# Mutations in a minibinder against a Capnocytophaga GLPGLI family protein

The target is a GLPGLI family protein from Capnocytophaga, or possibly one domain of it.

Target sequence: MITNVLWRKKENNKDYYFNYKNPNEKDQALQFGNRMTIDAIEWNYKNKKYEISFAAKEFGDVLIEKDKIFIQYQTAEASFPAPNNIVIYTPTAEIEKVLTTPILPNGKKGGGFLQINKIISNKNNNLIREFENHLEVWVWEDERSPWIYHYFFNIDTYEFIFRLKSRY

Starting minibinder: MSEKEKFAKAIIKEGVKNGMSFDKIMRNAFKNLYKFVLQKAEESGEPIDYDKLFKLFEKLFEKFKKAMKDYDGKKSKEEIIKELEKV

The two are predicted to dock like this:
Amino acid sequence: MITNVLWRKKENNKDYYFNYKNPNEKDQALQFGNRMTIDAIEWNYKNKKYEISFAAKEFGDVLIEKDKIFIQYQTAEASFPAPNNIVIYTPTAEIEKVLTTPILPNGKKGGGFLQINKIISNKNNNLIREFENHLEVWVWEDERSPWIYHYFFNIDTYEFIFRLKSRY
Amino acid sequence: MSEKEKFAKAIIKEGVKNGMSFDKIMRNAFKNLYKFVLQKAEESGEPIDYDKLFKLFEKLFEKFKKAMKDYDGKKSKEEIIKELEKV
Repeated sequence: MITNVLWRKKENNKDYYFNYKNPNEKDQALQFGNRMTIDAIEWNYKNKKYEISFAAKEFGDVLIEKDKIFIQYQTAEASFPAPNNIVIYTPTAEIEKVLTTPILPNGKKGGGFLQINKIISNKNNNLIREFENHLEVWVWEDERSPWIYHYFFNIDTYEFIFRLKSRY
Repeated sequence: MSEKEKFAKAIIKEGVKNGMSFDKIMRNAFKNLYKFVLQKAEESGEPIDYDKLFKLFEKLFEKFKKAMKDYDGKKSKEEIIKELEKV
């Protein structure tokens, strides 16, 4: 079981650590508004410490579910640039899979992943049981388009199910 | 002003200060606003009304677009931040 998840930021040769689930408004603003300064994600697994380190500005987001670490990379200069910008890591920090975007309903290949999230129930229907082994991903059409395509993503098969299209 | 609007405005202002393009600022603001909404729903155990949420996103987008009308042209960063404060 993955525990003690921390975000690491290096500033002025000093390390700063942030809790993965800390709701503190200051920490949230730092996480959402300036994620480019995060240089590692650290965790414990089976009483050992692990990390994934990032080059400058490439960290976009992290999600940890079902003993897998999902890293979304950002920027054209990233180690895993769009459209191949979500990487699944094992709890021992080994690459399980480098995801690429699906072909969109309009026939174009998705331009990149914008985010990855746990599925939250819709007020108007209950999707959780049907999609318990899925996550939500956002796929942008391309850099100049406001259109975002939302998918459910199966973490066991790596298959995408189109959900809806939104602006931003 | 709602909590969601306040959250988005703060991110947009930071993007303006950092010299980000309009499209990058909007994409970043709504990406993070969505994550904020999901985090709150997970903490409360309440489901999300996605239809209302995306209608709110469209409303906020139009509001911020108007406030940032001359961002990449006639107005300075400071002037745009002042316009955003009026939202």

All structures and binding effects here are computed predictions, and experiments might show otherwise.

## 1. K35D/K65P

The predicted binding call for K35D/K65P is a loss, so the starting design remains the running best. Binder K35, in helix 2, forms a salt bridge with target D61. Aspartate pairs with target R35 instead but sits near D61, which probably repels it. Binder position 65 has no steady contact, though proline could distort helix 3.

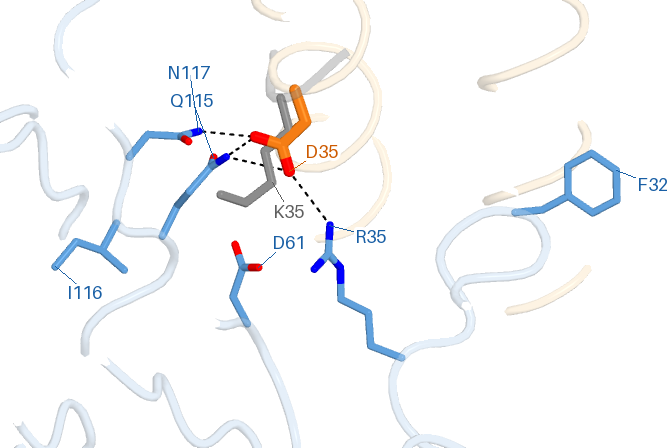
K35D near target F32, R35, D61 and N117, with the old side chain gray, the new one orange and target residues blue. Dashes in these pictures mark polar contacts in a single prediction; the discussion ignores those that don't recur across predictions.

## 2. K35R/Y50H

Against the running best, K35R/Y50H is predicted to be weaker. The new arginine keeps the salt bridge to target D61 but brings positive charge near target R35. In helix 3, binder Y50 hydrogen-bonds to the backbone of target I120 and rests on N122, whereas the shorter histidine only grazes I120. Either mutation could be responsible.

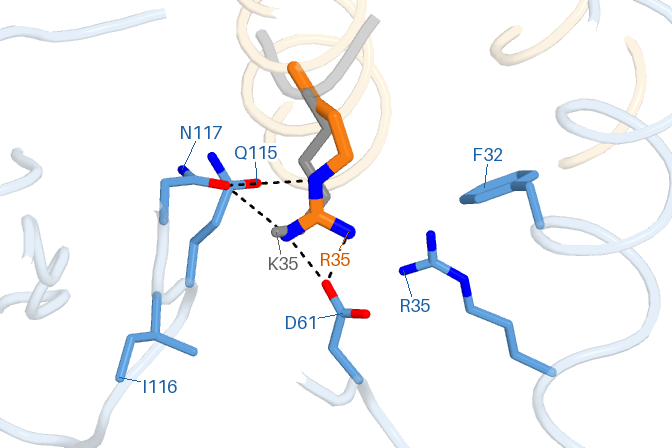
K35R with target F32, R35, D61 and N117.

## 3. E42D/F57L

For this binder, E42D/F57L is expected to hinder binding. The shorter acid retains the salt bridge to target K118, and binder position 57 has no steady target contact in either form. The local contacts do not explain the result, although binder D23 and R27 lose hydrogen bonds elsewhere.

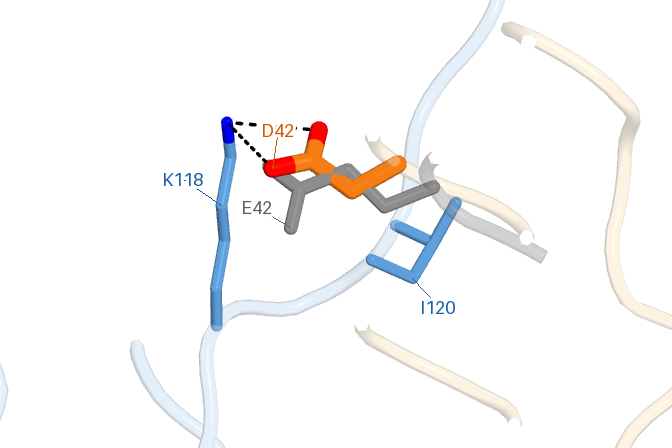
E42D with target K118 and I120.

## 4. F7L/F57Y

Of the running best and the F7L/F57Y mutant, the better predicted binder is the running best. Binder F7, in helix 1, lies against target F32, a contact that leucine loses. The new tyrosine only brushes target W138 and Y168, which may be too little to offset the lost aromatic packing.

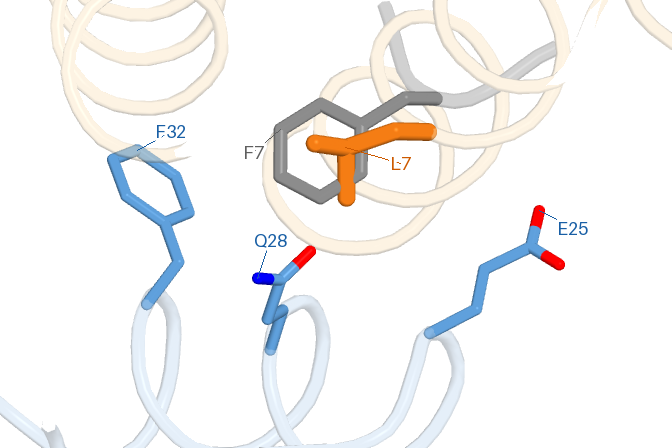
F7L with target E25, Q28 and F32.

## 5. A41S/E46L

The computed binding call for A41S/E46L is a large loss. Binder A41, in helix 2, and E46, in the following loop, both skim target I120. Serine still does so, while leucine has no steady contact. These small differences do not account for so large an effect.

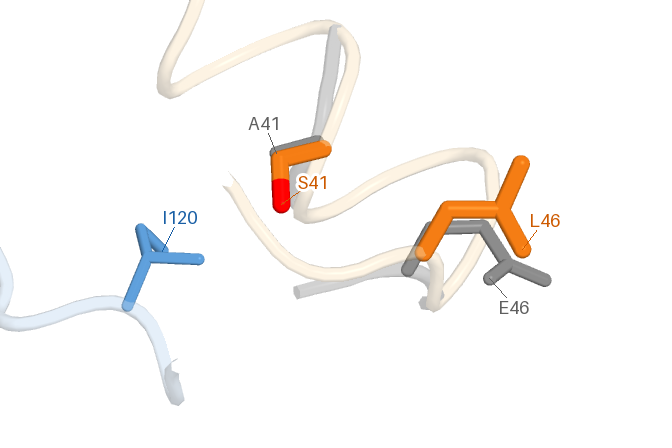
A41S/E46L with target I120.

## 6. N28R/Y34H

Compared with the running best, N28R/Y34H is modelled as much weaker. Binder Y34 hydrogen-bonds to target E136 and packs against W138; histidine stays on W138 but bonds to Q115 instead. Position 28, previously just touching target F32, now reaches M36 and the G33 backbone. Meanwhile binder D23 and M26 lose target Y168, so the new contacts may come at the expense of more useful ones.

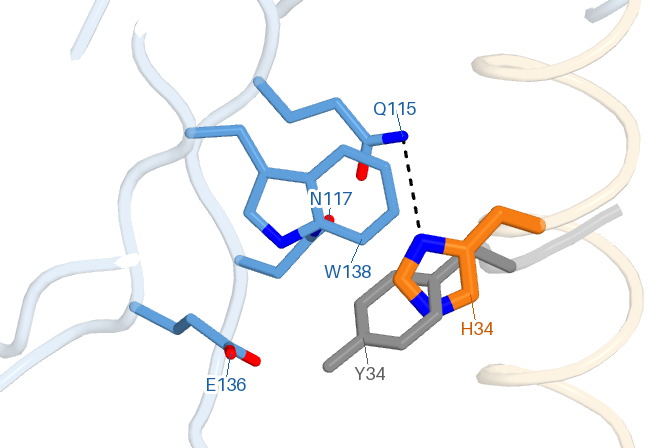
Y34H with target Q115, N117, E136 and W138.

## 7. K35R/K77V

K35R/K77V is predicted to hinder binding. Arginine preserves the lysine's polar contacts with target D61, I116 and N117 but loses its packing against F32 and Q115. Binder position 77, in helix 4, stays out of steady contact. The lost packing is a plausible cause, though valine could also affect the binder's fold.

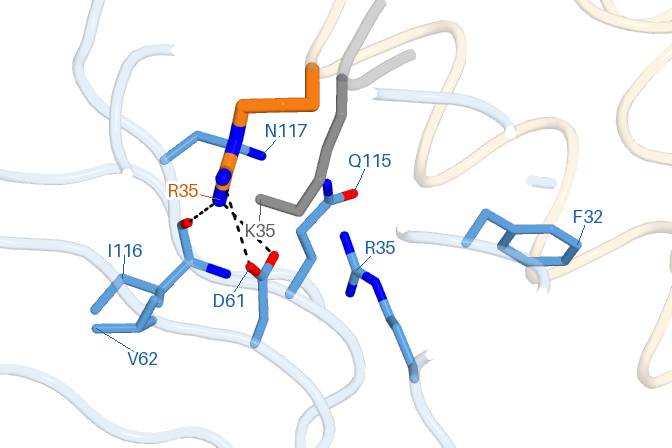
K35R with target F32, D61, Q115, I116 and N117.

## 8. D49Y/F61R

Between the running best and D49Y/F61R, the binding prediction favors the running best. Tyrosine removes the salt bridge from binder loop residue D49 to target K123. Binder F61 lies across target R167 and Y168, whereas arginine touches only Y168. Both mutations give up contacts, and their effects cannot be separated.

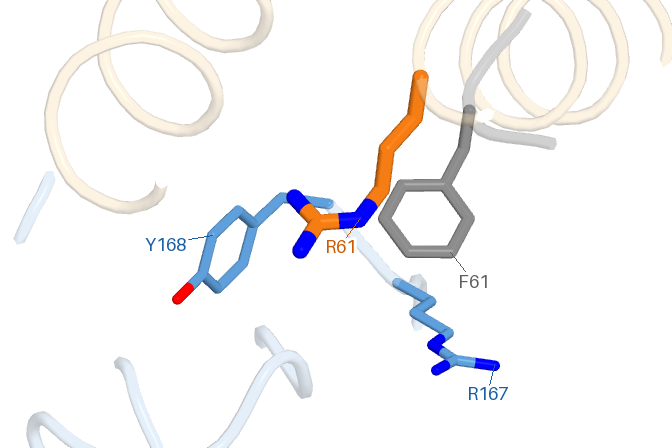
F61R with target R167 and Y168.

## 9. D23H/E43P

The predicted binding call for D23H/E43P is a gain, and both mutations are carried forward. Binder D23 offers only a hydrogen bond to target Y168. Histidine keeps it, bonds to the target E143 backbone and packs against R144, S145 and Y168. Its ring probably fits this target loop better than a small acid does. Binder position 43 has no steady contact, but proline may contribute by shaping the end of helix 2.

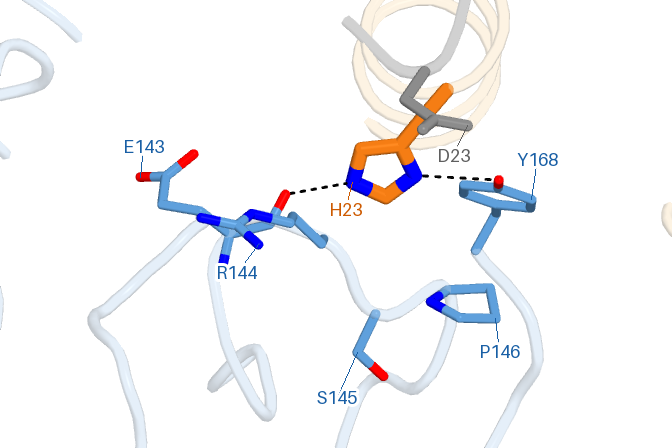
D23H with target E143, R144, S145 and Y168.

## 10. K35R/E58D

Against the new running best, K35R/E58D is computed to be weaker. The binder's arginine again pairs with target D61 but approaches the like-charged target R35. In helix 3, binder E58 forms a salt bridge with target R167 that aspartate loses, presumably because it is too short.

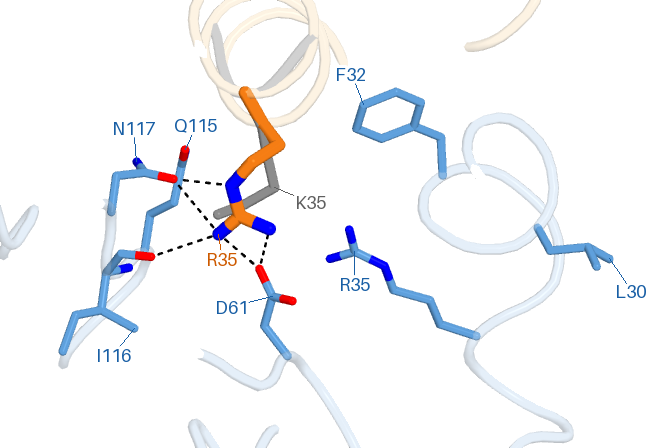
K35R with target F32, R35, D61 and N117.

## 11. H23N/L38D

For this binder, H23N/L38D is expected to hinder binding severely. Asparagine keeps the hydrogen bonds to target E143 and Y168 but lacks the histidine's packing against R144 and S145. Binder L38 rests on target N117 and I120. Aspartate there bonds to N117 but sets a charge against nonpolar I120, which is likely costly.

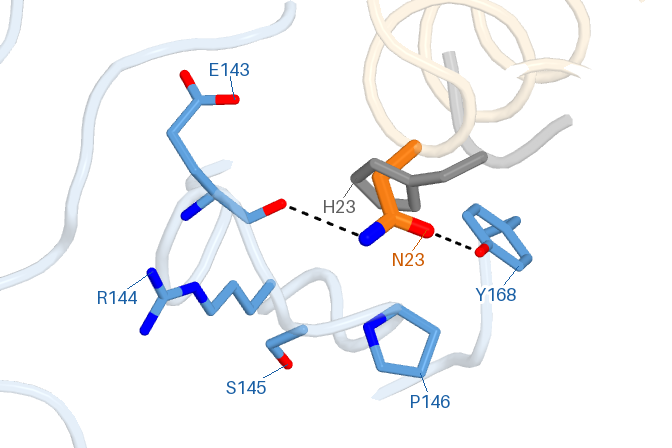
H23N with target E143, R144, S145 and Y168.

## 12. I48D/F61W

Of the running best and I48D/F61W, the running best is by far the better predicted binder. Binder loop residue I48 covers target I120 and forms backbone hydrogen bonds with S121 and K123, all of which aspartate loses. Tryptophan at binder position 61 keeps target Y168 but loses R167. The binder also shifts on the target, perhaps because its loop lacks a hydrophobic anchor.

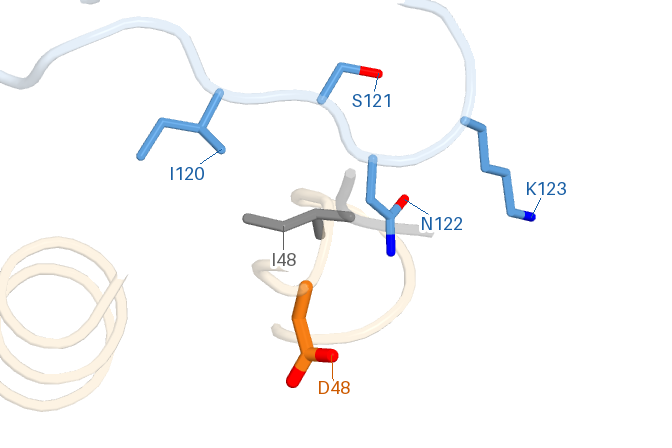
I48D with target I120, S121, N122 and K123.

## 13. Y34W/Q39K

The modelled binding call for Y34W/Q39K is a gain, and both mutations join the running best. Tryptophan gives up the tyrosine's contacts with target E136 but stays against W138, which binder F30 now also touches. This suggests that aromatic packing matters more here than the E136 hydrogen bond. Binder position 39 trades packing against target K26 for a glancing contact with P23, and its share of the gain is unknown.

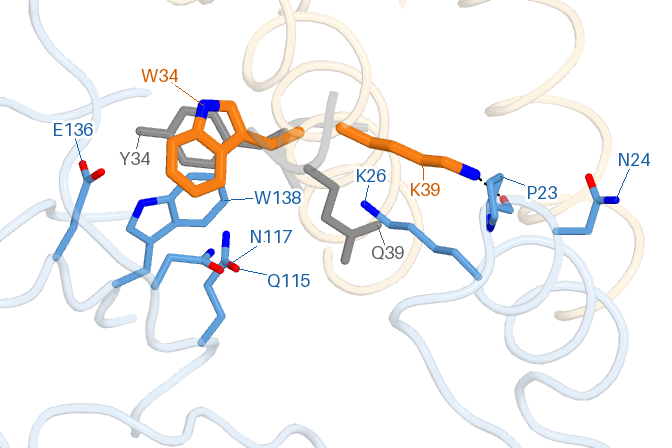
Y34W/Q39K with target P23, K26, E136 and W138.

## 14. I11Y/L38V

Relative to the running best, I11Y/L38V is predicted to be much weaker. Binder I11 has no steady contact, whereas tyrosine meets target F32 and G33 and bonds to the F32 backbone. Valine retains the leucine's contact with target I120 and adds N117. These additions do not explain the loss, but elsewhere binder F30 leaves target W138 and binder H23 rearranges its contacts.

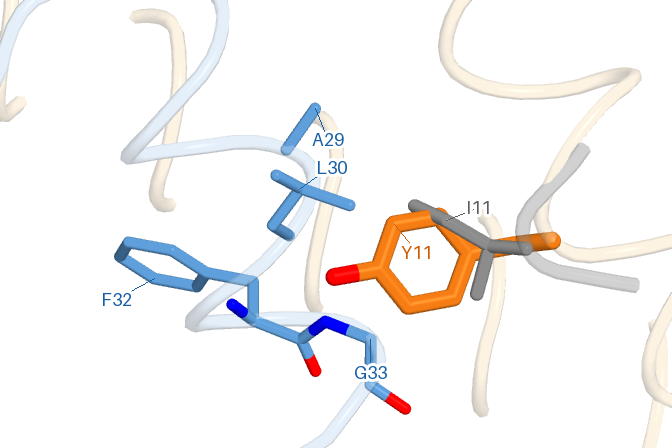
I11Y with target A29, L30, F32 and G33.

## 15. F36D/F54W

F36D/F54W is computed to hinder binding. Binder F54, in helix 3, nestles against target W138, H150, L164 and S166. Tryptophan retains only S166, suggesting that the larger ring fits poorly. Binder position 36 makes no steady target contact, but replacing its phenylalanine with an acid could destabilize helix 2.

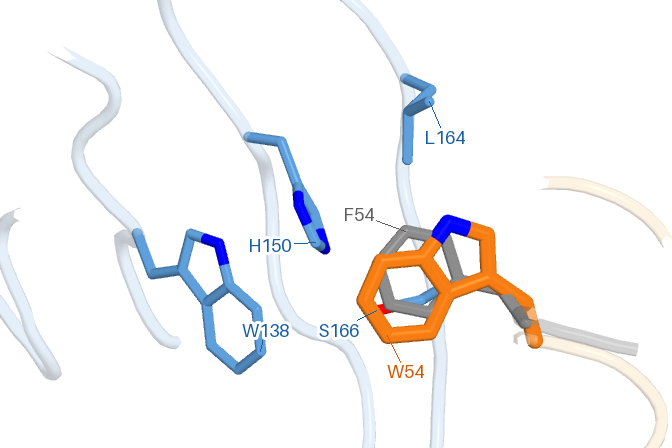
F54W with target W138, H150, L164 and S166.

## 16. L38Y/I48N

Between the running best and L38Y/I48N, predicted binding strongly favors the running best. Binder L38 and I48 both press against target I120. Neither replacement holds a steady contact, and the binder moves on the target. Tyrosine may be too bulky, and asparagine too polar, for this aliphatic cluster.

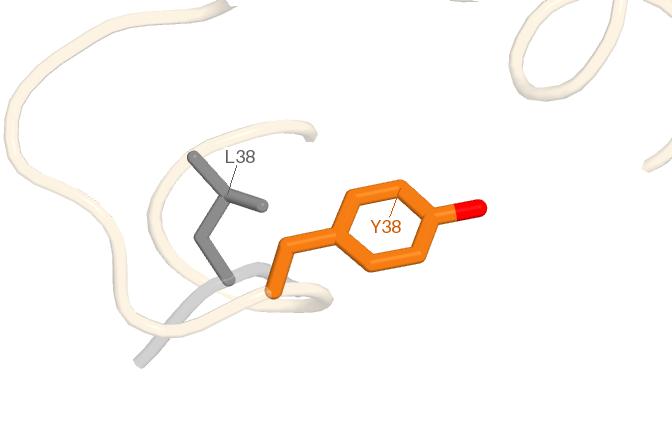
L38Y, with the earlier binder superimposed on the mutant's pose.

## 17. N18E/F54Q

The predicted binding call for N18E/F54Q is a large loss. In the running best, binder N18 touches target N34, and binder F54 covers target W138, H150, L164 and S166. The mutant cannot be placed reliably on the target, so its contacts are unknown. Exchanging a well-packed ring for a polar amide is a plausible cause, though N18E may contribute.

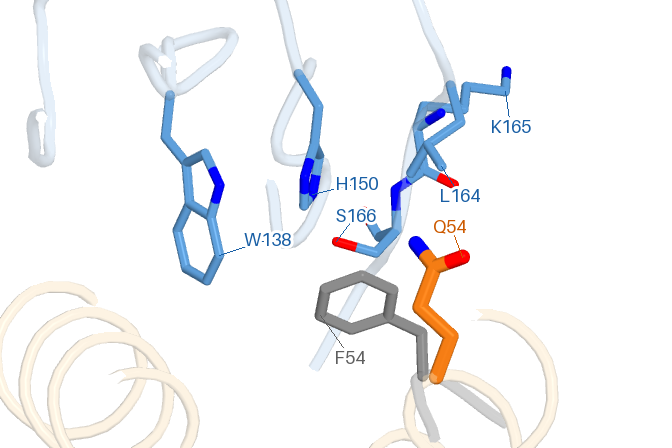
F54Q superimposed on the earlier design's pose, with target W138, H150, L164 and S166.

## 18. R27K/N32E

Against the running best, R27K/N32E is predicted to be stronger, and both mutations are kept. Lysine preserves the arginine's packing against target L114, W140 and Y168. It exchanges a salt bridge with target E143 for hydrogen bonds to Y168 and the backbone of D142, E143 and S145, a loop that may suit its compact charged tip. Binder N32 has no steady contact, whereas glutamate forms a salt bridge with target R35. Either or both could supply the gain.

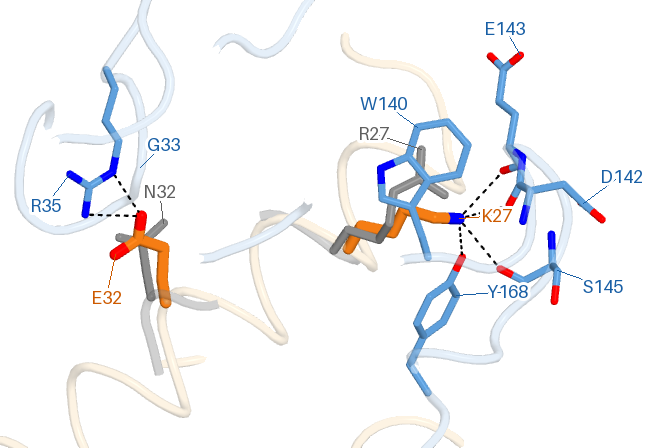
R27K/N32E with target R35, W140, D142, E143, S145 and Y168.

## The best design and what the target favors

The best design overall carries D23H/R27K/N32E/Y34W/Q39K/E43P. It is predicted to bind far better than the starting design, and its interface is modelled with confidence.

Final sequence: MSEKEKFAKAIIKEGVKNGMSFHKIMKNAFKELWKFVLKKAEPSGEPIDYDKLFKLFEKLFEKFKKAMKDYDGKKSKEEIIKELEKV

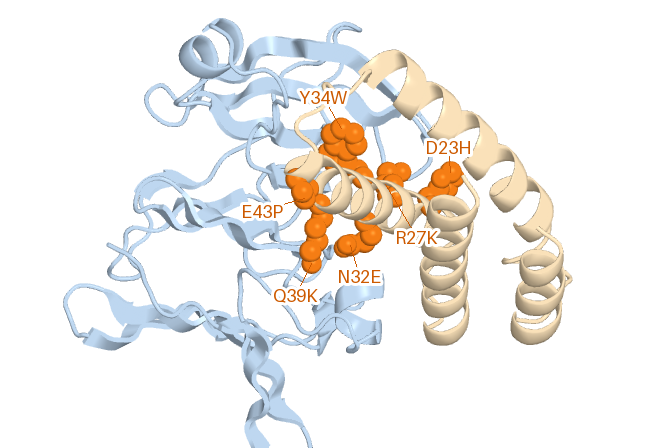
The final complex, with the target pale blue, the binder pale orange and side chains that differ from the start as orange spheres.

Because every mutant carries paired mutations, preferences at single positions are inferences. The predictions favor an aromatic core on helices 2 and 3, with binder F30, W34 and F54 against target W138, and binder M26 and F61 against target Y168. Around the target loop from D142 to S145, they favor side chains that both pack and hydrogen-bond, as binder H23 and K27 do. They also favor complementary charges, with binder K35 facing target D61 and binder E32 facing target R35.

Near target I120, the predictions favor retaining binder L38 and Y50, along with I48, although its contact is not steady in the final model. Every mutant altering position 38 or 48 shows a large predicted loss, even with a conservative valine. The predictions also disfavor designs with aspartate or arginine at binder position 35, histidine at 34, or the tested replacements for F54 and F61. Added contacts around target G33 do not ensure better predicted binding when packing against target W138 or Y168 is lost.